Side-chain swaps in a nanobody against a UPF0033 domain-containing protein

Our target was a UPF0033 domain-containing protein from Alteromonadales, with this sequence: MVFIDLTAFRCPVPLVQVKLALKKLPADETLEVALLDNGSRRDVPAFLEKQGYGVECTQDDNTCLKLLISHVSHTL

The starting nanobody, numbered sequentially along its chain, was: EVKLVESGGGLVQPGGSLRLSCAASGFAVSKGKTGWYRQTPGKQRDLVADIILTGTTNYGDSVKGRFTISRDNTKNTVYLQMNSLKPEDTAVYYCARYAVTPYGPYDYWGQGTQVTVSS

Here is the predicted structure of the unmutated complex.
């Protein structure tokens, strides 16, 4: 698992960094990201799901949004 | 422990309607992707509908315009409203949770509920 803390950044930087991290992420690895900026909290999950990544929310409060992300959203 | 319990299946005439429920425990339906699959004997499970973290819904081509997936976060339940039912909709319907763990994706399945569309 790879973790990236993006809570210090505002839109569009977190989305750009997530895209770059996914480009380097091995197909069998999981990416965890932490987000704070409200624009990024809306736009990052929306992008990930539109592109077909698996996305799980593990924390959603006033300190951050944390997501677990995989290349495959379904393993049937 | 993650559990998914389907209900609402049964026998219905062509053109009829059913509403399936998937009662979830051990996770919040609002925090990930949950969906409905169906299977007839000897065939693979086909996607019927899913609802993703952000609330966007997706449908299989054969059910678009007839079926509606929704979720109620306060009841932690996912629904499938099935309208204009056809004999080809006859199948076992499964609720599924598409989890992402630190070790990769993992799917949880309910027991299934039989839907039969017949005169």
């Amino acid at each position: 698992m790879v973790f990236i803390d993006l809570t210090a950044f505002r839109c569009p930087v977190p989305l750009v960094q997530v895209k770059l991290a996914l480009k380097k992420l091995p197909a069998d690895e999981t990416l965890e990201v932490a987000l704070l900026d409200n624009g990024s909290r809306r736009d990052v999950p929306a992008f990930l799901e539109k592109q077909g990544y698996g996305v799980e929310c593990t924390q959603d409060d006033n300190t951050c949004l944390k997501l677990l992300i995989s290349h495959v959203s379904h393993t049937l | 422990e993650v559990k998914l319990v389907e209900s609402g299946g049964g026998l219905v005439q062509p053109g009829g309607s059913l509403r399936l429920s998937c009662a979830a425990s051990g996770f919040a339906v609002s925090k990930g992707k949950t969906g409905w699959y169906r299977q007839t004997p000897g065939k693979q499970r086909d996607l019927v509908a899913d609802i993703i973290l952000t609330g966007t819904t997706n449908y299989g081509d054969s059910v678009k315009g007839r079926f509606t997936i929704s979720r109620d976060n306060t009841k932690n339940t996912v629904y499938l409203q099935m309208n204009s039912l056809k004999p080809e909709d006859t199948a076992v319907y499964y609720c599924a949770r598409y989890a992402v763990t630190p070790y990769g994706p993992y799917d949880y399945w309910g027991q299934g509920t039989q839907v039969t569309v017949s005169s």

Every structure and every effect on binding that I describe came from computation, with nothing measured at the bench.

The first variant combined three swaps in the binder, T54I, R97Y and T101A. Given these, the model expected diminished binding. In CDR2, I54 kept a backbone hydrogen bond with the target's E49 but lacked the hydroxyl that had made another. In CDR3, Y97 offered a hydrogen bond to the target's E56 where arginine had formed a salt bridge, while A101 kept its backbone bond to the target's T30. Poorer pairing with the glutamates was a plausible cause, though no single swap could be blamed. The starting design remained the template, meaning the best design so far.

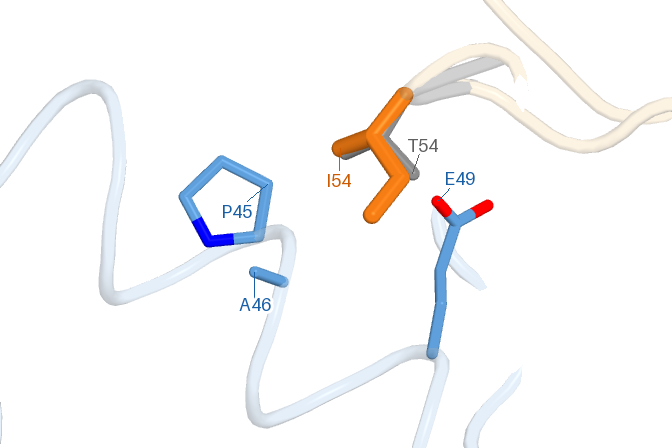
T54I is shown with the old side chain in gray, the new one in orange, and target residues P45, A46 and E49 in blue. These views use one predicted model apiece and draw its polar contacts as dashes; the text goes by what most predictions agree on, which may be fewer bonds.

Next came I52T in CDR2, and binding to the target rose, according to the model. Isoleucine had simply rested against the target's E49. Threonine kept that contact and added a hydrogen bond, so a small hydroxyl side chain was probably a better neighbor for the carboxylate. Elsewhere, the binder's V100 gained a backbone bond to the target's E56, while some contacts with the target's S70 and T75 fell away. I52T was carried forward into the template.

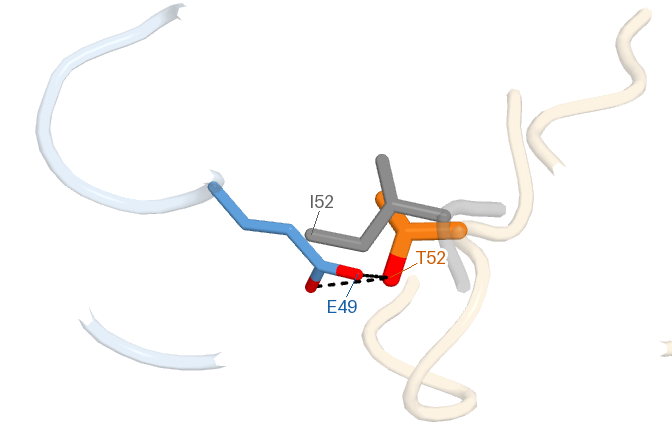
I52T is shown beside the target's E49.

Under V100E, in CDR3, predicted binding was severely impaired. Valine had nestled among the target's G54, V55, E56, L68 and I69, with its backbone bonded to E56. Glutamate gave up all of that and lay against the target's S70 instead, and the loop's backbone bonds to the target's T30 disappeared. I would infer that this patch of strands suited a compact, nonpolar group and could not readily bury a charge.

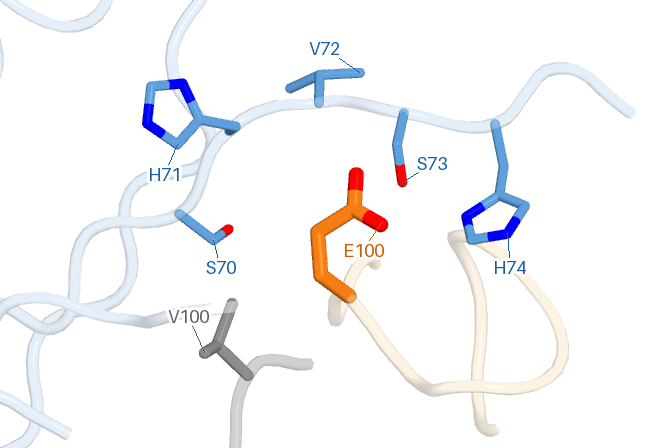
V100E is shown with target residues S70 through H74, the old binder laid onto the new pose.

Applied to the template, L53R in CDR2 was predicted to be highly detrimental. Leucine had leaned on the target's V55 and C57 and made a backbone hydrogen bond with its E49. With arginine, the model could not place the binder reliably, so there were no new contacts to read. A long, charged side chain may have been a poor match for that nonpolar surface.

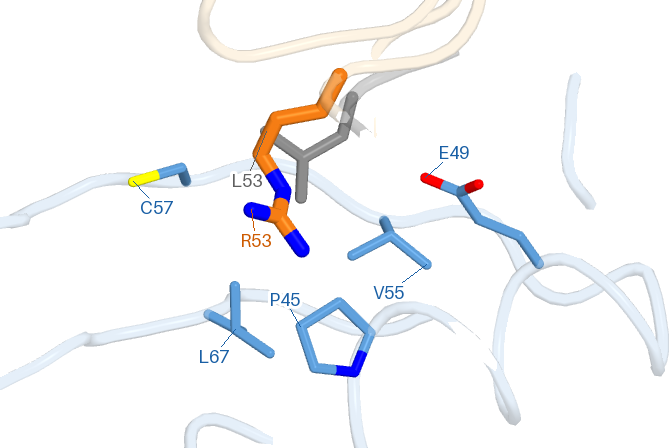
L53R is laid onto the earlier design's pose, near target residues P45, E49, V55, C57 and L67.

Given T54E, one position along, the model expected greatly diminished binding. The binder's threonine had touched the target's P45 and E49, bonding to E49 through both backbone and side chain. The glutamate variant had no trustworthy pose. Repulsion between neighboring carboxylates was a reasonable suspicion, as was the loss of a small hydrogen bond donor.

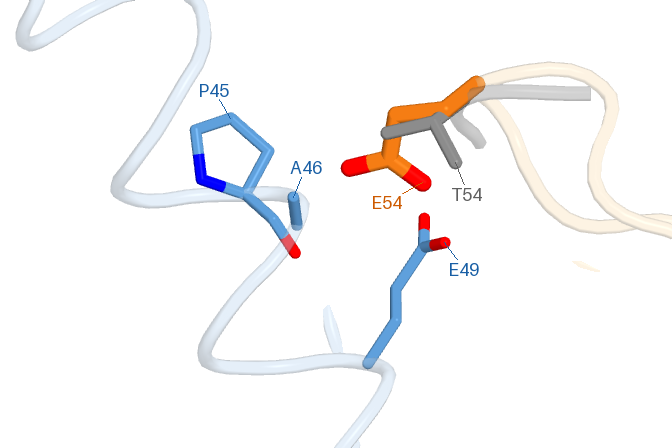
T54E is laid onto the earlier design's pose, with target residues P45, A46 and E49.

With T56N, also in CDR2, binding held roughly steady, according to the model. Threonine had only grazed the target's E49, whereas asparagine reached it with a hydrogen bond. Why did that bring no clear gain? The contacts did not say, but an exposed amide bonds well to water too, so the trade may have been about even. The template kept T56.

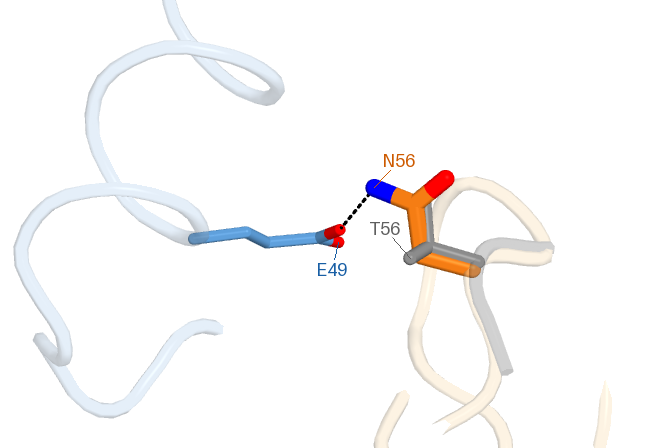
T56N is shown next to the target's E49.

Under K33F, in CDR1, modelled binding was badly impaired. In the template, this lysine made only glancing contact with the target's S73 and H74, yet the phenylalanine variant could not be positioned with confidence. Such faint contacts did not explain so large a loss. The positive charge may have helped near an acidic site, or the rigid ring may have been hard to accommodate.

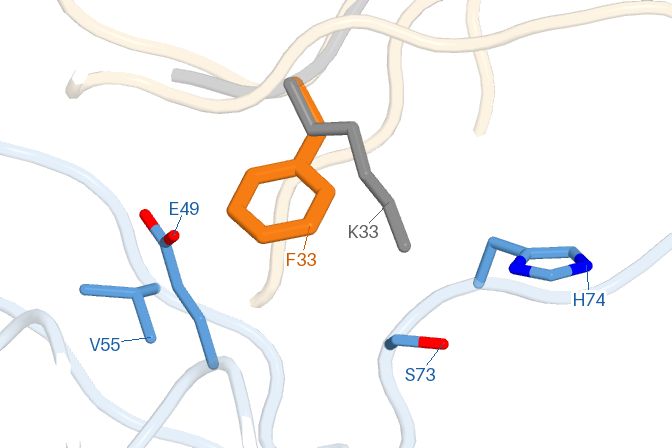
K33F is laid onto the earlier design's pose, among target residues E49, V55, S73 and H74.

Applied together in CDR3, Y98L, T101V and P102G were predicted to be very harmful to binding. Y98 had rested on the target's H74, while L98 found no consistent partner. V101 lost the backbone bond to the target's T30, and G102 gave up proline's packing against the target's M1 and L68. Trading rigid proline for flexible glycine could have loosened the loop, but this variant did not separate the three effects.

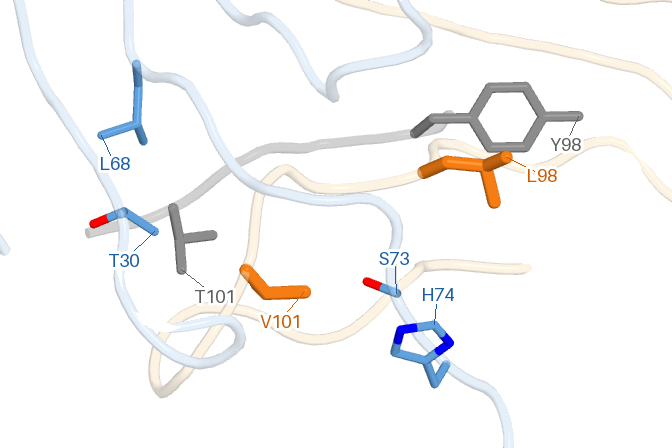
Y98L and T101V are shown with target residues T30, L68, S73 and H74.

Given K31W in CDR1, the model expected much weaker binding. Lysine had lain against the target's C57, with a hydrogen bond joining the two backbones. Tryptophan spread across the target's P45, C57, L65 and L67, but that bond was gone. Because any ordinary residue has the atoms for such a bond, I suspect the bulky ring displaced the main chain. Touching more of the target was evidently no compensation.

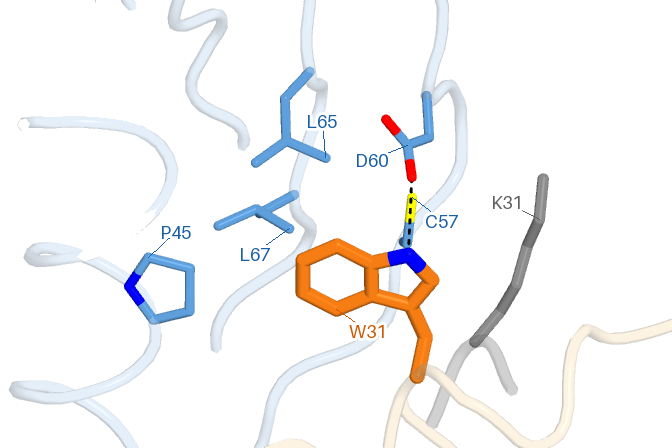
K31W is shown among target residues P45, C57, D60, L65 and L67.

Then T56K was tried in CDR2, and computed binding stayed about level. Like threonine, lysine merely brushed the target's E49, forming no salt bridge despite the opposite charge. Backbone bonds from the binder's CDR3 to the target's E56 and T30 also dropped out at little apparent cost, suggesting that they were dispensable. The template was unchanged.

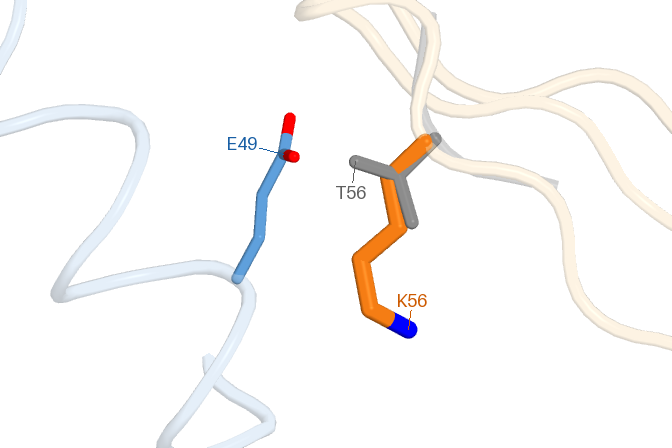
T56K is shown alongside the target's E49.

Under D107N, in CDR3, predicted binding was essentially preserved. Aspartate had sat against the target's H74, while the neutral amide only skimmed the target's L76. Neither the charge nor this contact with the target's tail seemed to contribute much, and the swap was not adopted here.

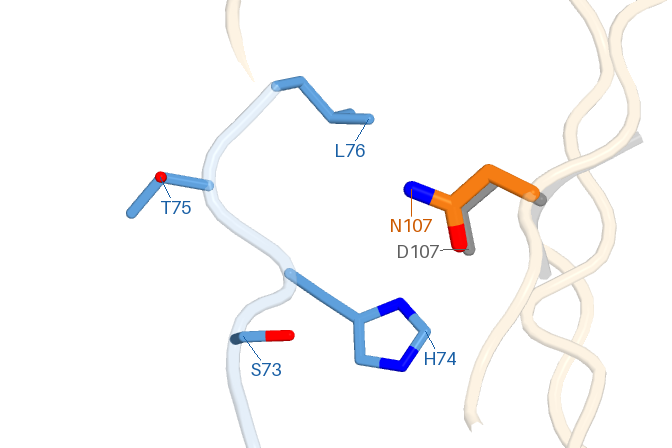
D107N is shown with target residues S73, H74, T75 and L76.

Applied across the three CDRs, K31R, T54V and Y98L were predicted to be strongly detrimental. The original residues had engaged the target's C57, its P45 and E49, and its H74, respectively, and no dependable pose emerged without them. Valine has nearly threonine's shape but cannot donate a side-chain hydrogen bond to E49. That made T54V one suspect, although its companions could have mattered too.

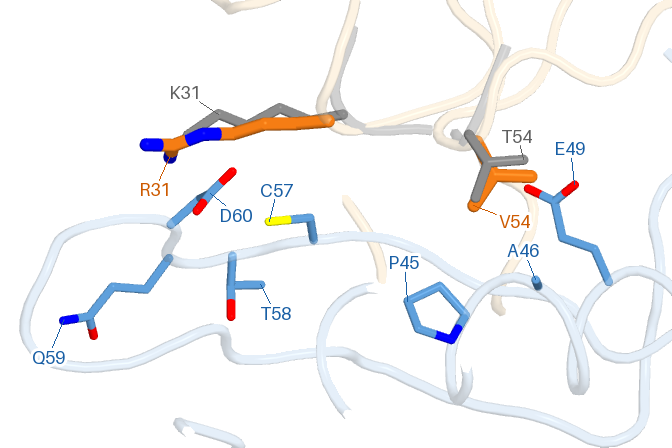
T54V and K31R are shown with target residues including P45, E49, C57 and D60.

Given G104R in CDR3, the model expected reduced binding. Glycine had made a backbone hydrogen bond to the target's T30, and arginine made no lasting contact at all. Recall, though, that the same bond vanished with T56K at little cost, so its loss was an incomplete explanation. Perhaps the loop favored glycine's small size or its freedom to turn.

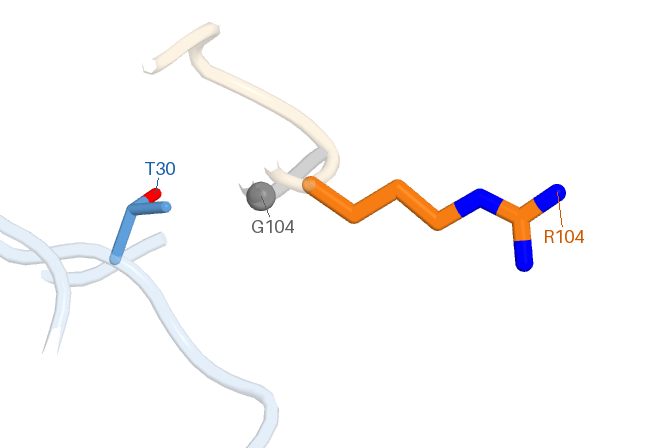
G104R is shown near the target's T30.

Another variant brought Y98L, Y103T and D107N together in CDR3, and binding rose, according to the model. L98 and N107 both left the target's H74 and only brushed its L76, with L98 also skimming its E56. T103 lightly touched the target's D28 and T30, where tyrosine had grazed T30. The backbone bonds from the binder's T101 and G104 to T30 were lost, as was contact between its P102 and the target's M1.

These contacts did not account for the gain. Shedding two aromatic rings may have let the loop settle more comfortably, but D107N alone had been neutral and neither tyrosine swap was tested by itself. All three entered the template as a set.

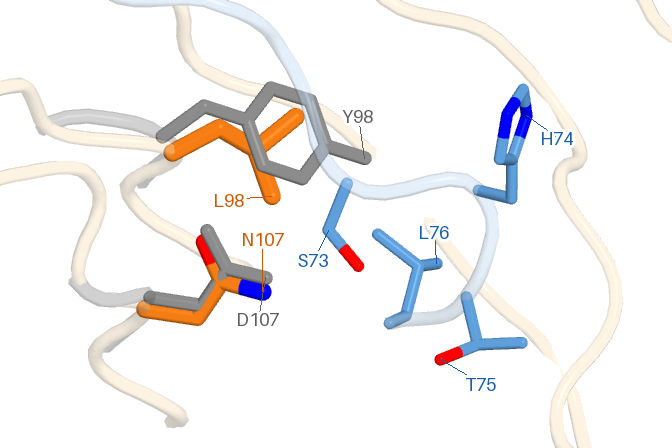
Y98L and D107N are shown beside target residues S73 through L76.

Under K31L, T54N and A99N, one in each CDR, predicted binding was sharply impaired relative to that new template. K31 had paired backbones with the target's C57, T54 had bonded to its E49, and A99 had scarcely reached its E56. The model found no convincing placement for the variant. Disturbing the contacts at C57 and E49 could explain this, though the individual contributions remained unknown.

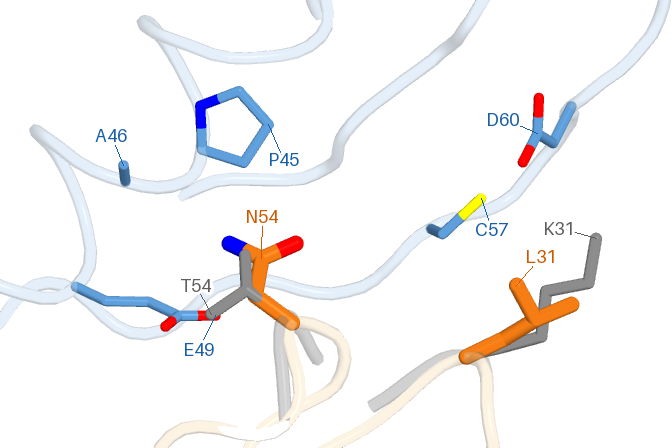
K31L and T54N are laid onto the earlier design's pose, with target residues P45, A46, E49, C57 and D60.

Applied to the same template, T52H and T56K in CDR2 with V100W in CDR3 were predicted to be very damaging. T52 had hydrogen bonded to the target's E49, T56 had hardly touched it, and V100 had fitted against the target's strands. Again the bound arrangement was too uncertain to interpret. Since T56K alone had been neutral earlier, crowding by histidine, tryptophan or both seemed the likelier cause.

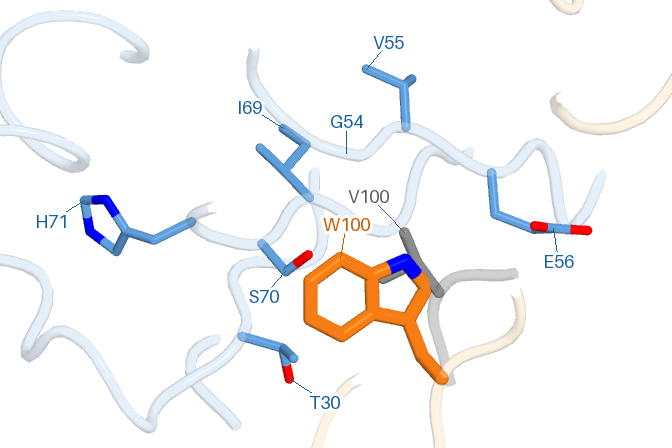
V100W is laid onto the earlier design's pose, among target residues including G54, V55, E56, I69 and S70.

The best design overall therefore carried I52T, Y98L, Y103T and D107N. It was predicted to bind far better than the starting nanobody, and its interface was modelled with confidence.

Its sequence was: EVKLVESGGGLVQPGGSLRLSCAASGFAVSKGKTGWYRQTPGKQRDLVADITLTGTTNYGDSVKGRFTISRDNTKNTVYLQMNSLKPEDTAVYYCARLAVTPTGPYNYWGQGTQVTVSS

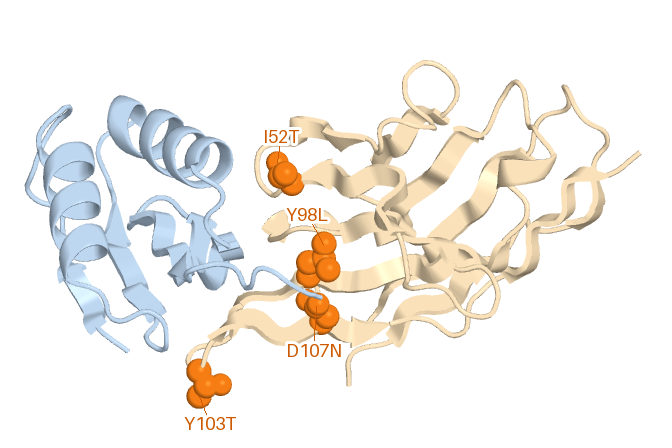
The whole final complex is shown with the target in pale blue, the binder in pale orange and the side chains that differ from the start as orange spheres.

So what did this target want from a binder? Around the target's E49, the predictions favored small hydrogen bond donors, namely the binder's T52 and T54, with T52 the one gain traced to a single swap. Between them, they favored nonpolar L53 against the target's C57, whose backbone also paired with that of the binder's K31. In CDR3, they favored compact, hydrophobic V100 against the target's G54, V55, E56, L68 and I69. The binder's R97 kept a salt bridge to E56, and its P102 lay on L68 with a backbone bond to the target's T30, although both were only ever changed in company.

The predictions argued against arginine at binder positions 53 and 104, glutamate at 54 and 100, and large aromatic rings at 31 and 33. Binder positions 56 and 107 tolerated the polar alternatives tried, and packing against the target's H74 appeared expendable. Overall, they favored modest side chains matched to the target's E49 and the neighboring strands, with the backbone pairing at its C57 left undisturbed.